Antibody Fv substitutions against a Corynebacterium YciI family protein

The surface this antibody covers on its target, a YciI family protein from Corynebacterium, is the end of a helix, the short loop after it and the neighbouring strands. No experiment stands behind what follows: the structures and the binding outcomes are all computed predictions.

Target sequence: MTHYLLAIYHDPGVQASQSAYSSEEDMQAAFARVNAFNDELKAEGNWVYACGLTAPEDAQQVTPTGELVAGPAVAGSKQLGGFWVIDAADMEAAVVVAKRGAKACGQPVEVRPMQ

Starting Fv: VH: DVQLQESGPSLVKPSQTLSLTCSVTGDSITSNSWSWIRKFPGNRLEYMGYVTIRGKTIYNPSLKSRISITRDTSKNQYYLDLNSVTTEDTATYYCANYKAEYWGQGTLVTVSA VL: DIVLTQSPATLSVTPGNSVSLSCRASQSIFMLLHWYQQKSHESPRLLIKYASMRVSGIPSRFSGSGSGTDFTLSINSVETEDFGMYFCQQTDDLTYTFGGGTKLEIK

Binder residues carry H: for the heavy chain or L: for the light chain, and unprefixed residues belong to the target. Numbering runs sequentially along each chain rather than following an antibody scheme. Each candidate is built on the running best and compared with it.

1. Flagging L:L94V as probably looser than the running best, by prediction. In CDR-L3, leucine lies against K42 at the helix end and W47 in the loop. Valine is also hydrophobic but one carbon shorter, so it may not reach that surface. The candidate has no reliable docking arrangement, and leucine stays.

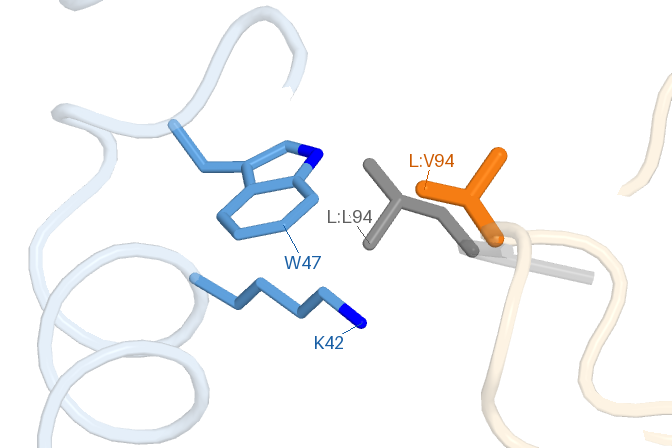
L:L94V beside target K42 and W47, with the old side chain gray, the new one orange and target residues blue. These views use one predicted model apiece and draw its polar contacts as dashes; only those that persist from model to model count as bonds in the text.

2. Against the running best, L:T91G is predicted to make a better binder. This CDR-L3 position hydrogen bonds to K42 through its backbone, so the bond survives removal of the side chain. The backbone of L:D92 now bonds to K42 as well, perhaps because the loop can settle differently around the lysine. L:G91 is carried forward.

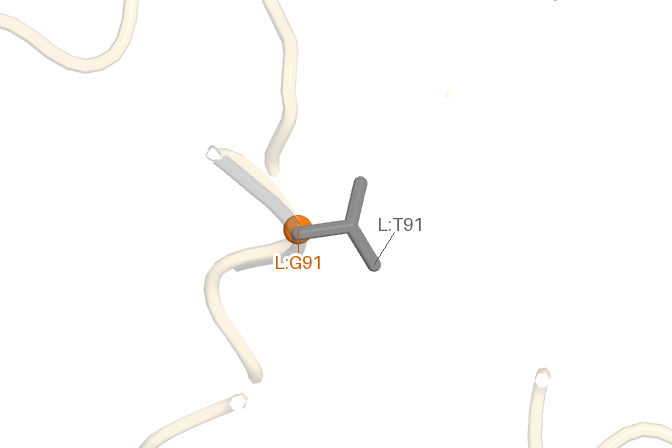
L:T91G, with no target residue near enough to be drawn.

3. Think of H:R54V with H:Y98S as a large predicted downgrade to binding. The CDR-H2 arginine hydrogen bonds to the backbone of E44 and G45, which a valine side chain cannot do. The CDR-H3 tyrosine bonds to the D39 backbone and covers D39, K42 and A43, far more surface than serine offers. No dependable complex emerges, either substitution could be responsible, and both are dropped.

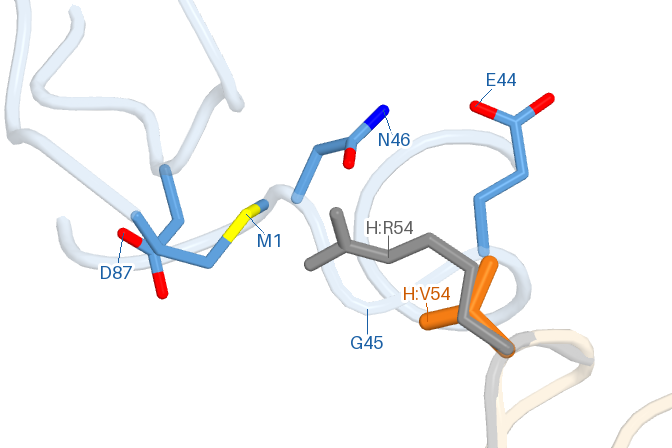
H:R54V laid onto the earlier design's pose, near target E44, G45, N46 and D87.

4. Computed for H:T52Y, L:L32R and L:L94R together: much weaker binding to the target. Originally H:T52 rests on G45, L:L32 in CDR-L1 grazes N35, and L:L94 contacts K42 and W47. All the replacements are larger, and one puts positive charge beside K42. Crowding or repulsion is plausible, but the placement is too uncertain to tell. None is kept.

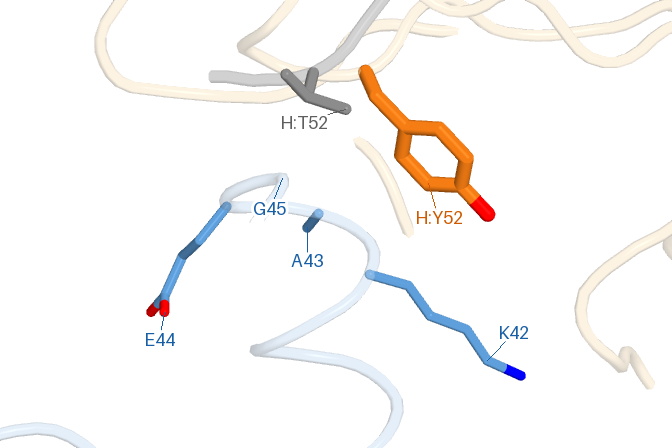
H:T52Y near target K42, A43, E44 and G45.

5. The predicted effect of H:S33I on target engagement is a sharp reduction. The small CDR-H1 serine sits directly against A43. A hydrophobic partner for alanine sounds reasonable, but branched isoleucine probably needs more room than the helix leaves, and the model no longer places the antibody with confidence. Serine stays.

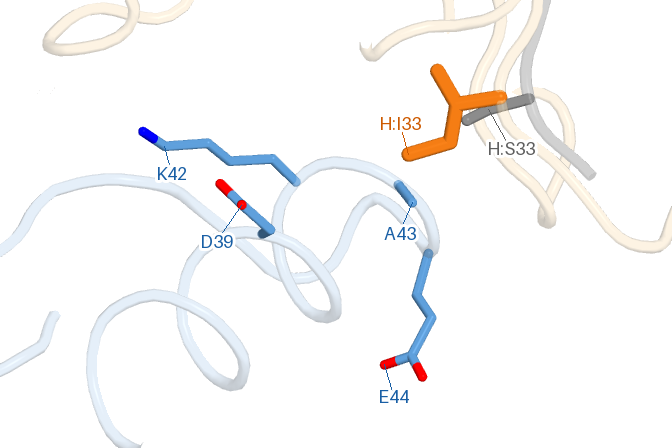
H:S33I laid onto the earlier design's pose, near target D39, K42, A43 and E44.

6. Note on H:S33G, H:Y50I and H:I53T: predicted binding goes far down. All three positions face the helix end. H:S33 touches A43, H:Y50 lies along K42 and bonds to its backbone, and H:I53 covers A43 and E44 while making a backbone-to-backbone bond with A43. The substitutions remove a ring, hydrogen-bonding groups and nonpolar surface at once, which may explain why no credible pose remains. The set is discarded.

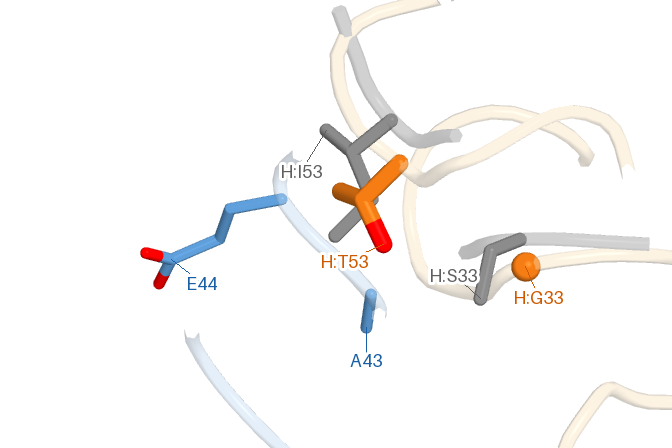
H:I53T and H:S33G laid onto the earlier design's pose, beside target A43 and E44.

7. Flagging H:S33Y, H:Y98F and L:L94F as probably far looser than the running best in the model. Rings replace the serine against A43 and the leucine against K42 and W47, while position H:98 loses the hydroxyl available for bonding to the D39 backbone. There is no trustworthy pose to inspect. Crowding at H:33 would fit candidate 5, though nothing isolates it here. The running best stands.

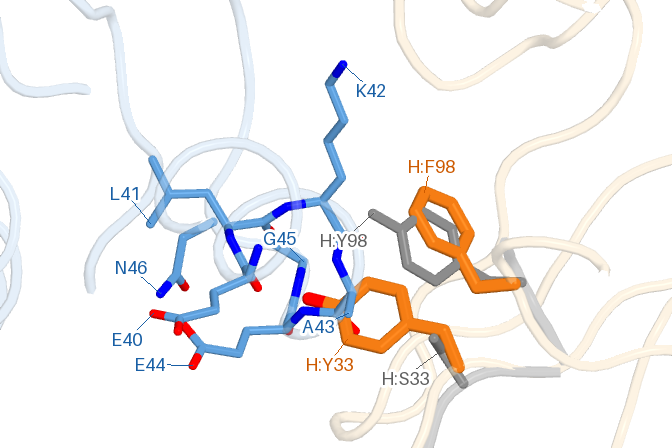
H:Y98F and H:S33Y laid onto the earlier design's pose, near the target stretch from E40 to N46.

8. Against the running best, L:G91R is predicted to leave a poorer binder. Glycine's backbone bonds to K42, whereas the arginine candidate does not dock convincingly. Although acidic D39 is nearby, a long, positively charged side chain may be hard to accommodate so close to the lysine. Glycine is retained.

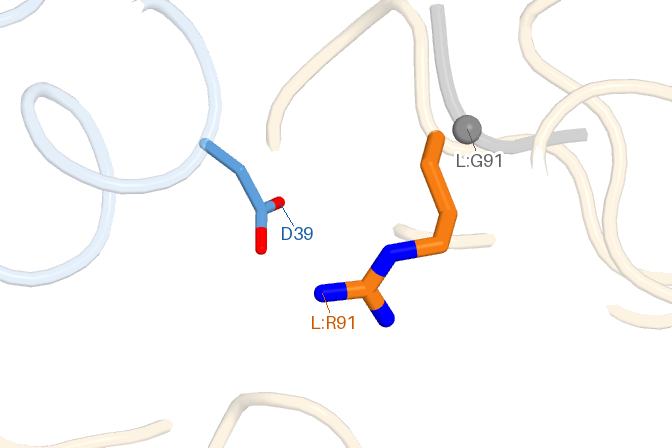
L:G91R near target D39.

9. Think of L:L32N as a predicted upgrade to binding. Leucine only brushes N35, while asparagine sits against it and forms a hydrogen bond, a sensible match for a polar patch of helix. L:Y50 in CDR-L2 also gains contact with A36. The gain comes despite H:K56 losing its salt bridge to D87 and H:K99 losing its close contact with D39. L:N32 joins the running best.

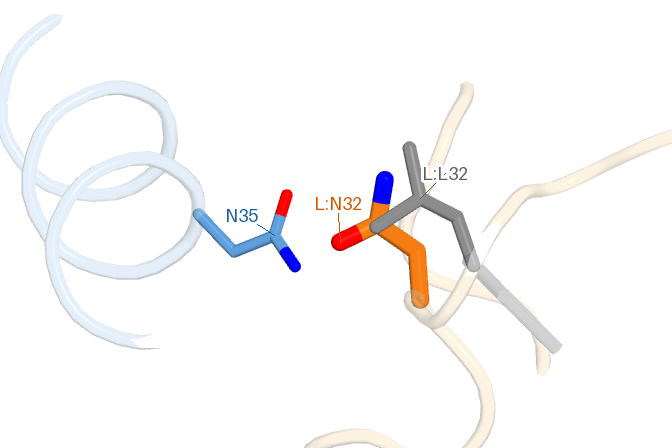
L:L32N beside target N35.

10. Computed for H:R54H with H:K99I: far weaker binding to the target. In the running best, H:R54 lies on G45, bonds to its backbone and forms a salt bridge with D87, while H:K99 in CDR-H3 just reaches D39. Neither replacement holds a consistent contact. The antibody shifts, losing the H:I53 contact with E44 and the L:N32 bond to N35. Removing positive charge near these aspartates may contribute, and the pair is rejected.

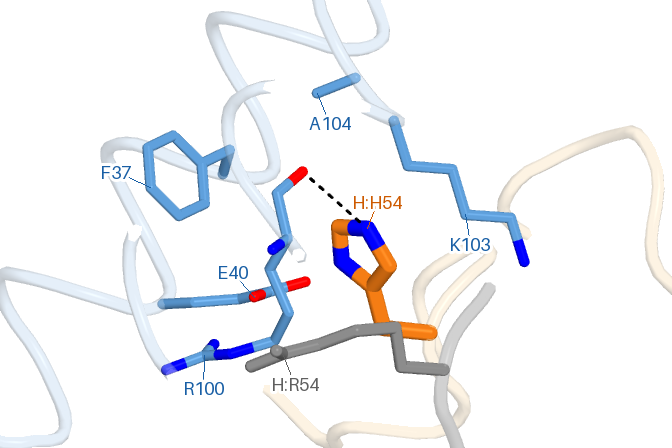
H:R54H with the old binder laid onto the new pose, near target F37, E40, R100, K103 and A104.

11. For H:T52V with L:L94Q, predicted target engagement is greatly reduced. Valine keeps threonine's contacts with A43 and G45 and adds E44, and glutamine still lies against K42 and W47. The visible loss is that H:Y50 no longer rests on K42. A polar amide may suit W47 less well than leucine, but the contacts do not really account for so large a drop. Neither substitution is kept.

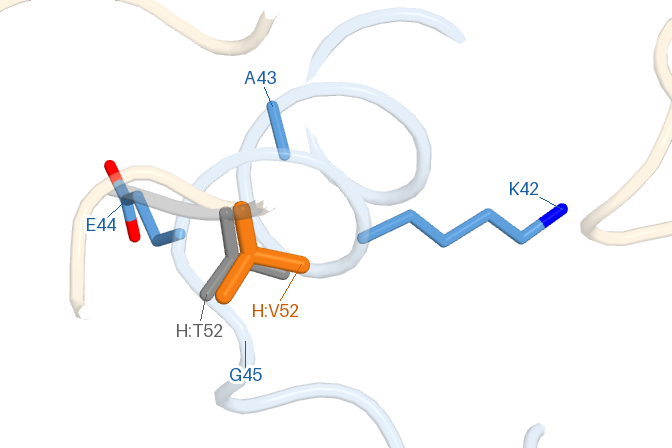
H:T52V beside target K42, A43, E44 and G45.

12. Note on L:N32K: predicted binding stays about where it is. Lysine still lies against N35 but gives up the hydrogen bond, and the L:G91 backbone bond to K42 also disappears. This suggests that close contact from a polar residue matters more at L:32 than that particular bond to N35. With no clear gain, asparagine stays.

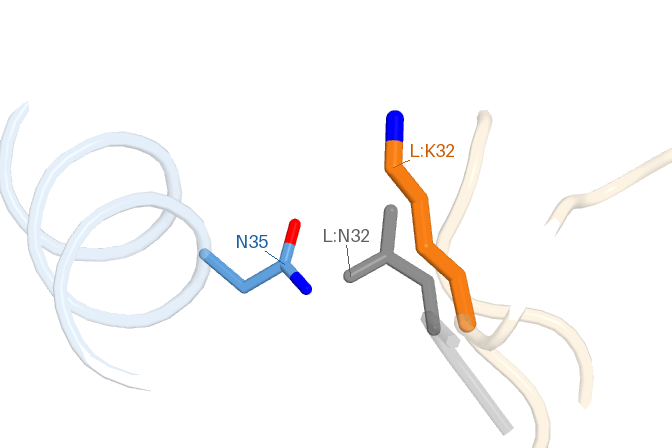
L:N32K beside target N35.

13. Flagging H:T52A, H:R54N and H:Y98F as probably tighter than the running best, going by the prediction. Alanine only skims the stretch from K42 to G45. Asparagine gives up arginine's bond to G45 and salt bridge to D87, but lies against E44 and G45 and bonds to the E44 backbone through both its side chain and its own backbone. That suits a helix end, where carbonyl groups are exposed. Phenylalanine keeps the ring on K42 and A43 and adds D39; the tyrosine was no longer hydrogen bonding there anyway. Elsewhere, H:K56 regains its salt bridge with D87, and H:K99 closes on D39 to form another. The L:N32 bond to N35, the L:D92 bond to K42 and the L:Y50 contact with A36 are lost. All three substitutions go forward, with the credit undivided.

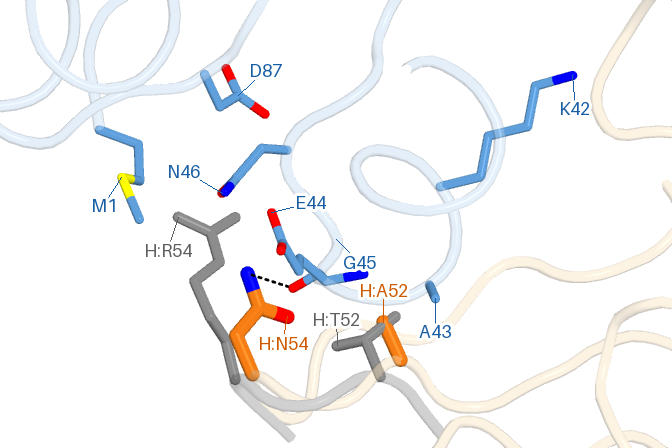
H:R54N and H:T52A near the target stretch from K42 to N46, with D87 also drawn.

14. Against the running best, H:S33I with L:Y96F is predicted to leave a much poorer binder. H:S33 still contacts A43, and L:Y96 in CDR-L3 lightly touches K42. After the change, no reliable complex is found. Isoleucine alone had a similar effect in candidate 5, so it is the likelier cause, and this says little about the L:Y96 hydroxyl. Both are dropped.

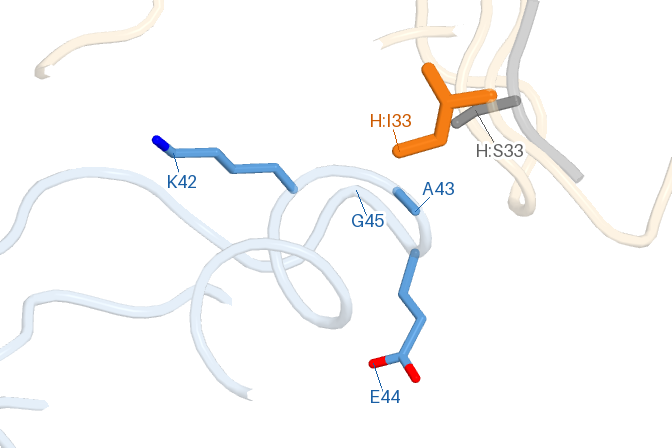
H:S33I laid onto the earlier design's pose, near target K42, A43, E44 and G45.

15. Think of H:Y50L as a major downgrade to predicted binding. This CDR-H2 tyrosine lays its ring along K42 and hydrogen bonds to that residue's backbone. Leucine has neither the reach nor the hydroxyl, and it makes no lasting target contact. H:K99 also loses its close fit against D39. As a lone substitution, this is good evidence for tyrosine, which stays, though it cannot separate the value of the ring from that of the hydroxyl.

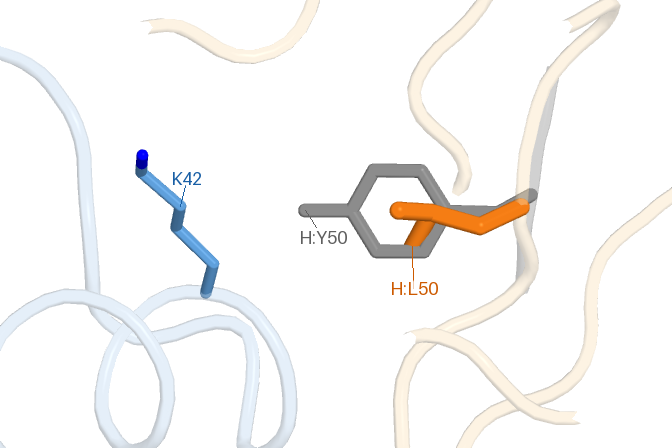
H:Y50L near target K42.

16. Computed for H:I53L, H:K56N and L:D93S: much weaker binding to the target. Leucine preserves isoleucine's backbone bond to A43 and its contacts with A43 and E44. Asparagine trades lysine's contact with G45 and salt bridge to D87 for a bond to the G45 backbone. Serine grazes K42, where aspartate had no regular partner. H:N54 gains a bond to N46 and L:D92 one to K42, while H:K99 loosens from D39. The lost charge pair may matter, but the contacts leave the size of the drop unexplained. The set is rejected.

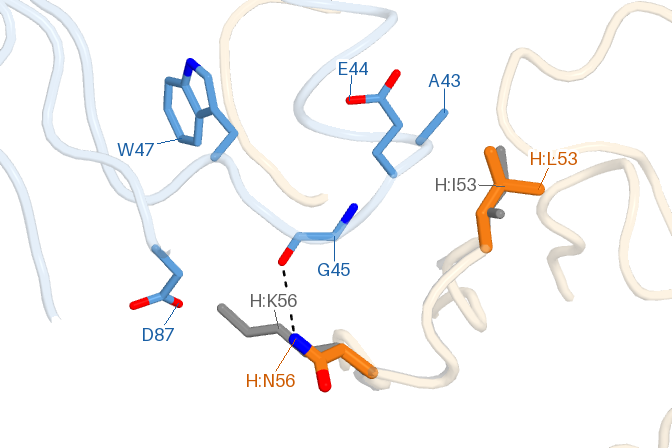
H:I53L and H:K56N near target A43, E44, G45, W47 and D87.

17. With L:G91V and L:D92N, predicted target engagement is improved over the running best. Valine keeps the backbone bond to K42, so this position has room for a compact side chain. At L:92, light contact moves from K42 and W47 to W47 and Y49. The main gains are along the helix: framework residue L:K49 forms a salt bridge with D39, L:Y50 settles against D39, and L:M53 reaches A32. Meanwhile H:K99 loses its salt bridge with D39, and L:L94 leaves K42. The pair may reseat the light chain slightly, and both are kept.

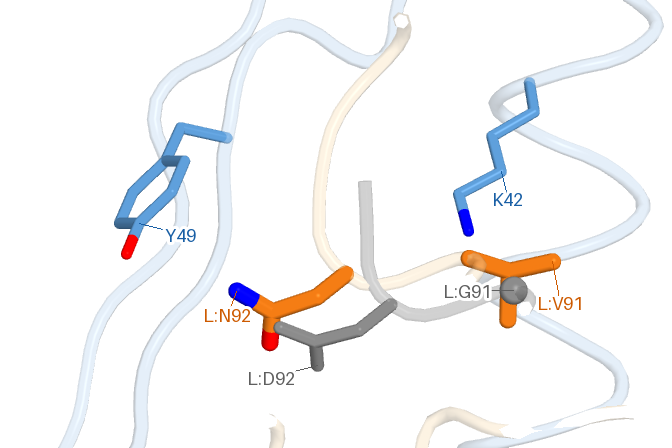
L:G91V and L:D92N near target K42 and Y49.

Candidate 17 is the overall best. It differs from the start by H:T52A, H:R54N, H:Y98F, L:L32N, L:T91V and L:D92N, and it is predicted to bind far better, with a confidently modelled interface.

Final Fv: VH: DVQLQESGPSLVKPSQTLSLTCSVTGDSITSNSWSWIRKFPGNRLEYMGYVAINGKTIYNPSLKSRISITRDTSKNQYYLDLNSVTTEDTATYYCANFKAEYWGQGTLVTVSA VL: DIVLTQSPATLSVTPGNSVSLSCRASQSIFMNLHWYQQKSHESPRLLIKYASMRVSGIPSRFSGSGSGTDFTLSINSVETEDFGMYFCQQVNDLTYTFGGGTKLEIK

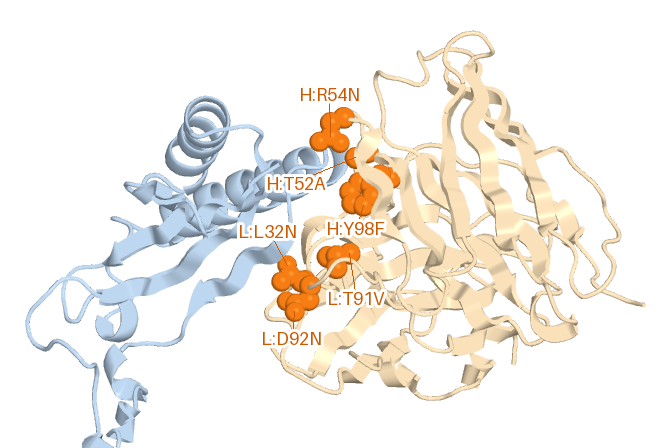
The final complex, with the target pale blue, the binder pale orange and side chains that differ from the start shown as orange spheres.

The predictions favor a binder that closes around the helix end from K42 to G45. They favor tyrosine at H:50 to reach the K42 backbone, a small serine at H:33 against A43, and an aromatic ring at H:98 over K42 and A43, with the hydroxyl apparently optional. Hydrophobic H:I53 and polar H:N54 supply hydrogen bonds to the backbone of A43 and E44, with a small residue beside them at H:52, although these choices were only tested in combinations.

On the light chain, the predictions favor leucine at L:94 against W47, a polar residue at L:32 facing N35, and glycine or a compact side chain at L:91, whose backbone meets K42. Lysines face the acidic residues, H:K56 at D87 and L:K49 and H:K99 at D39, but individual salt bridges come and go even among improving candidates. The changes most clearly disfavored are added bulk at H:33, loss of the H:50 tyrosine, shortening L:L94 to valine and arginine at L:91.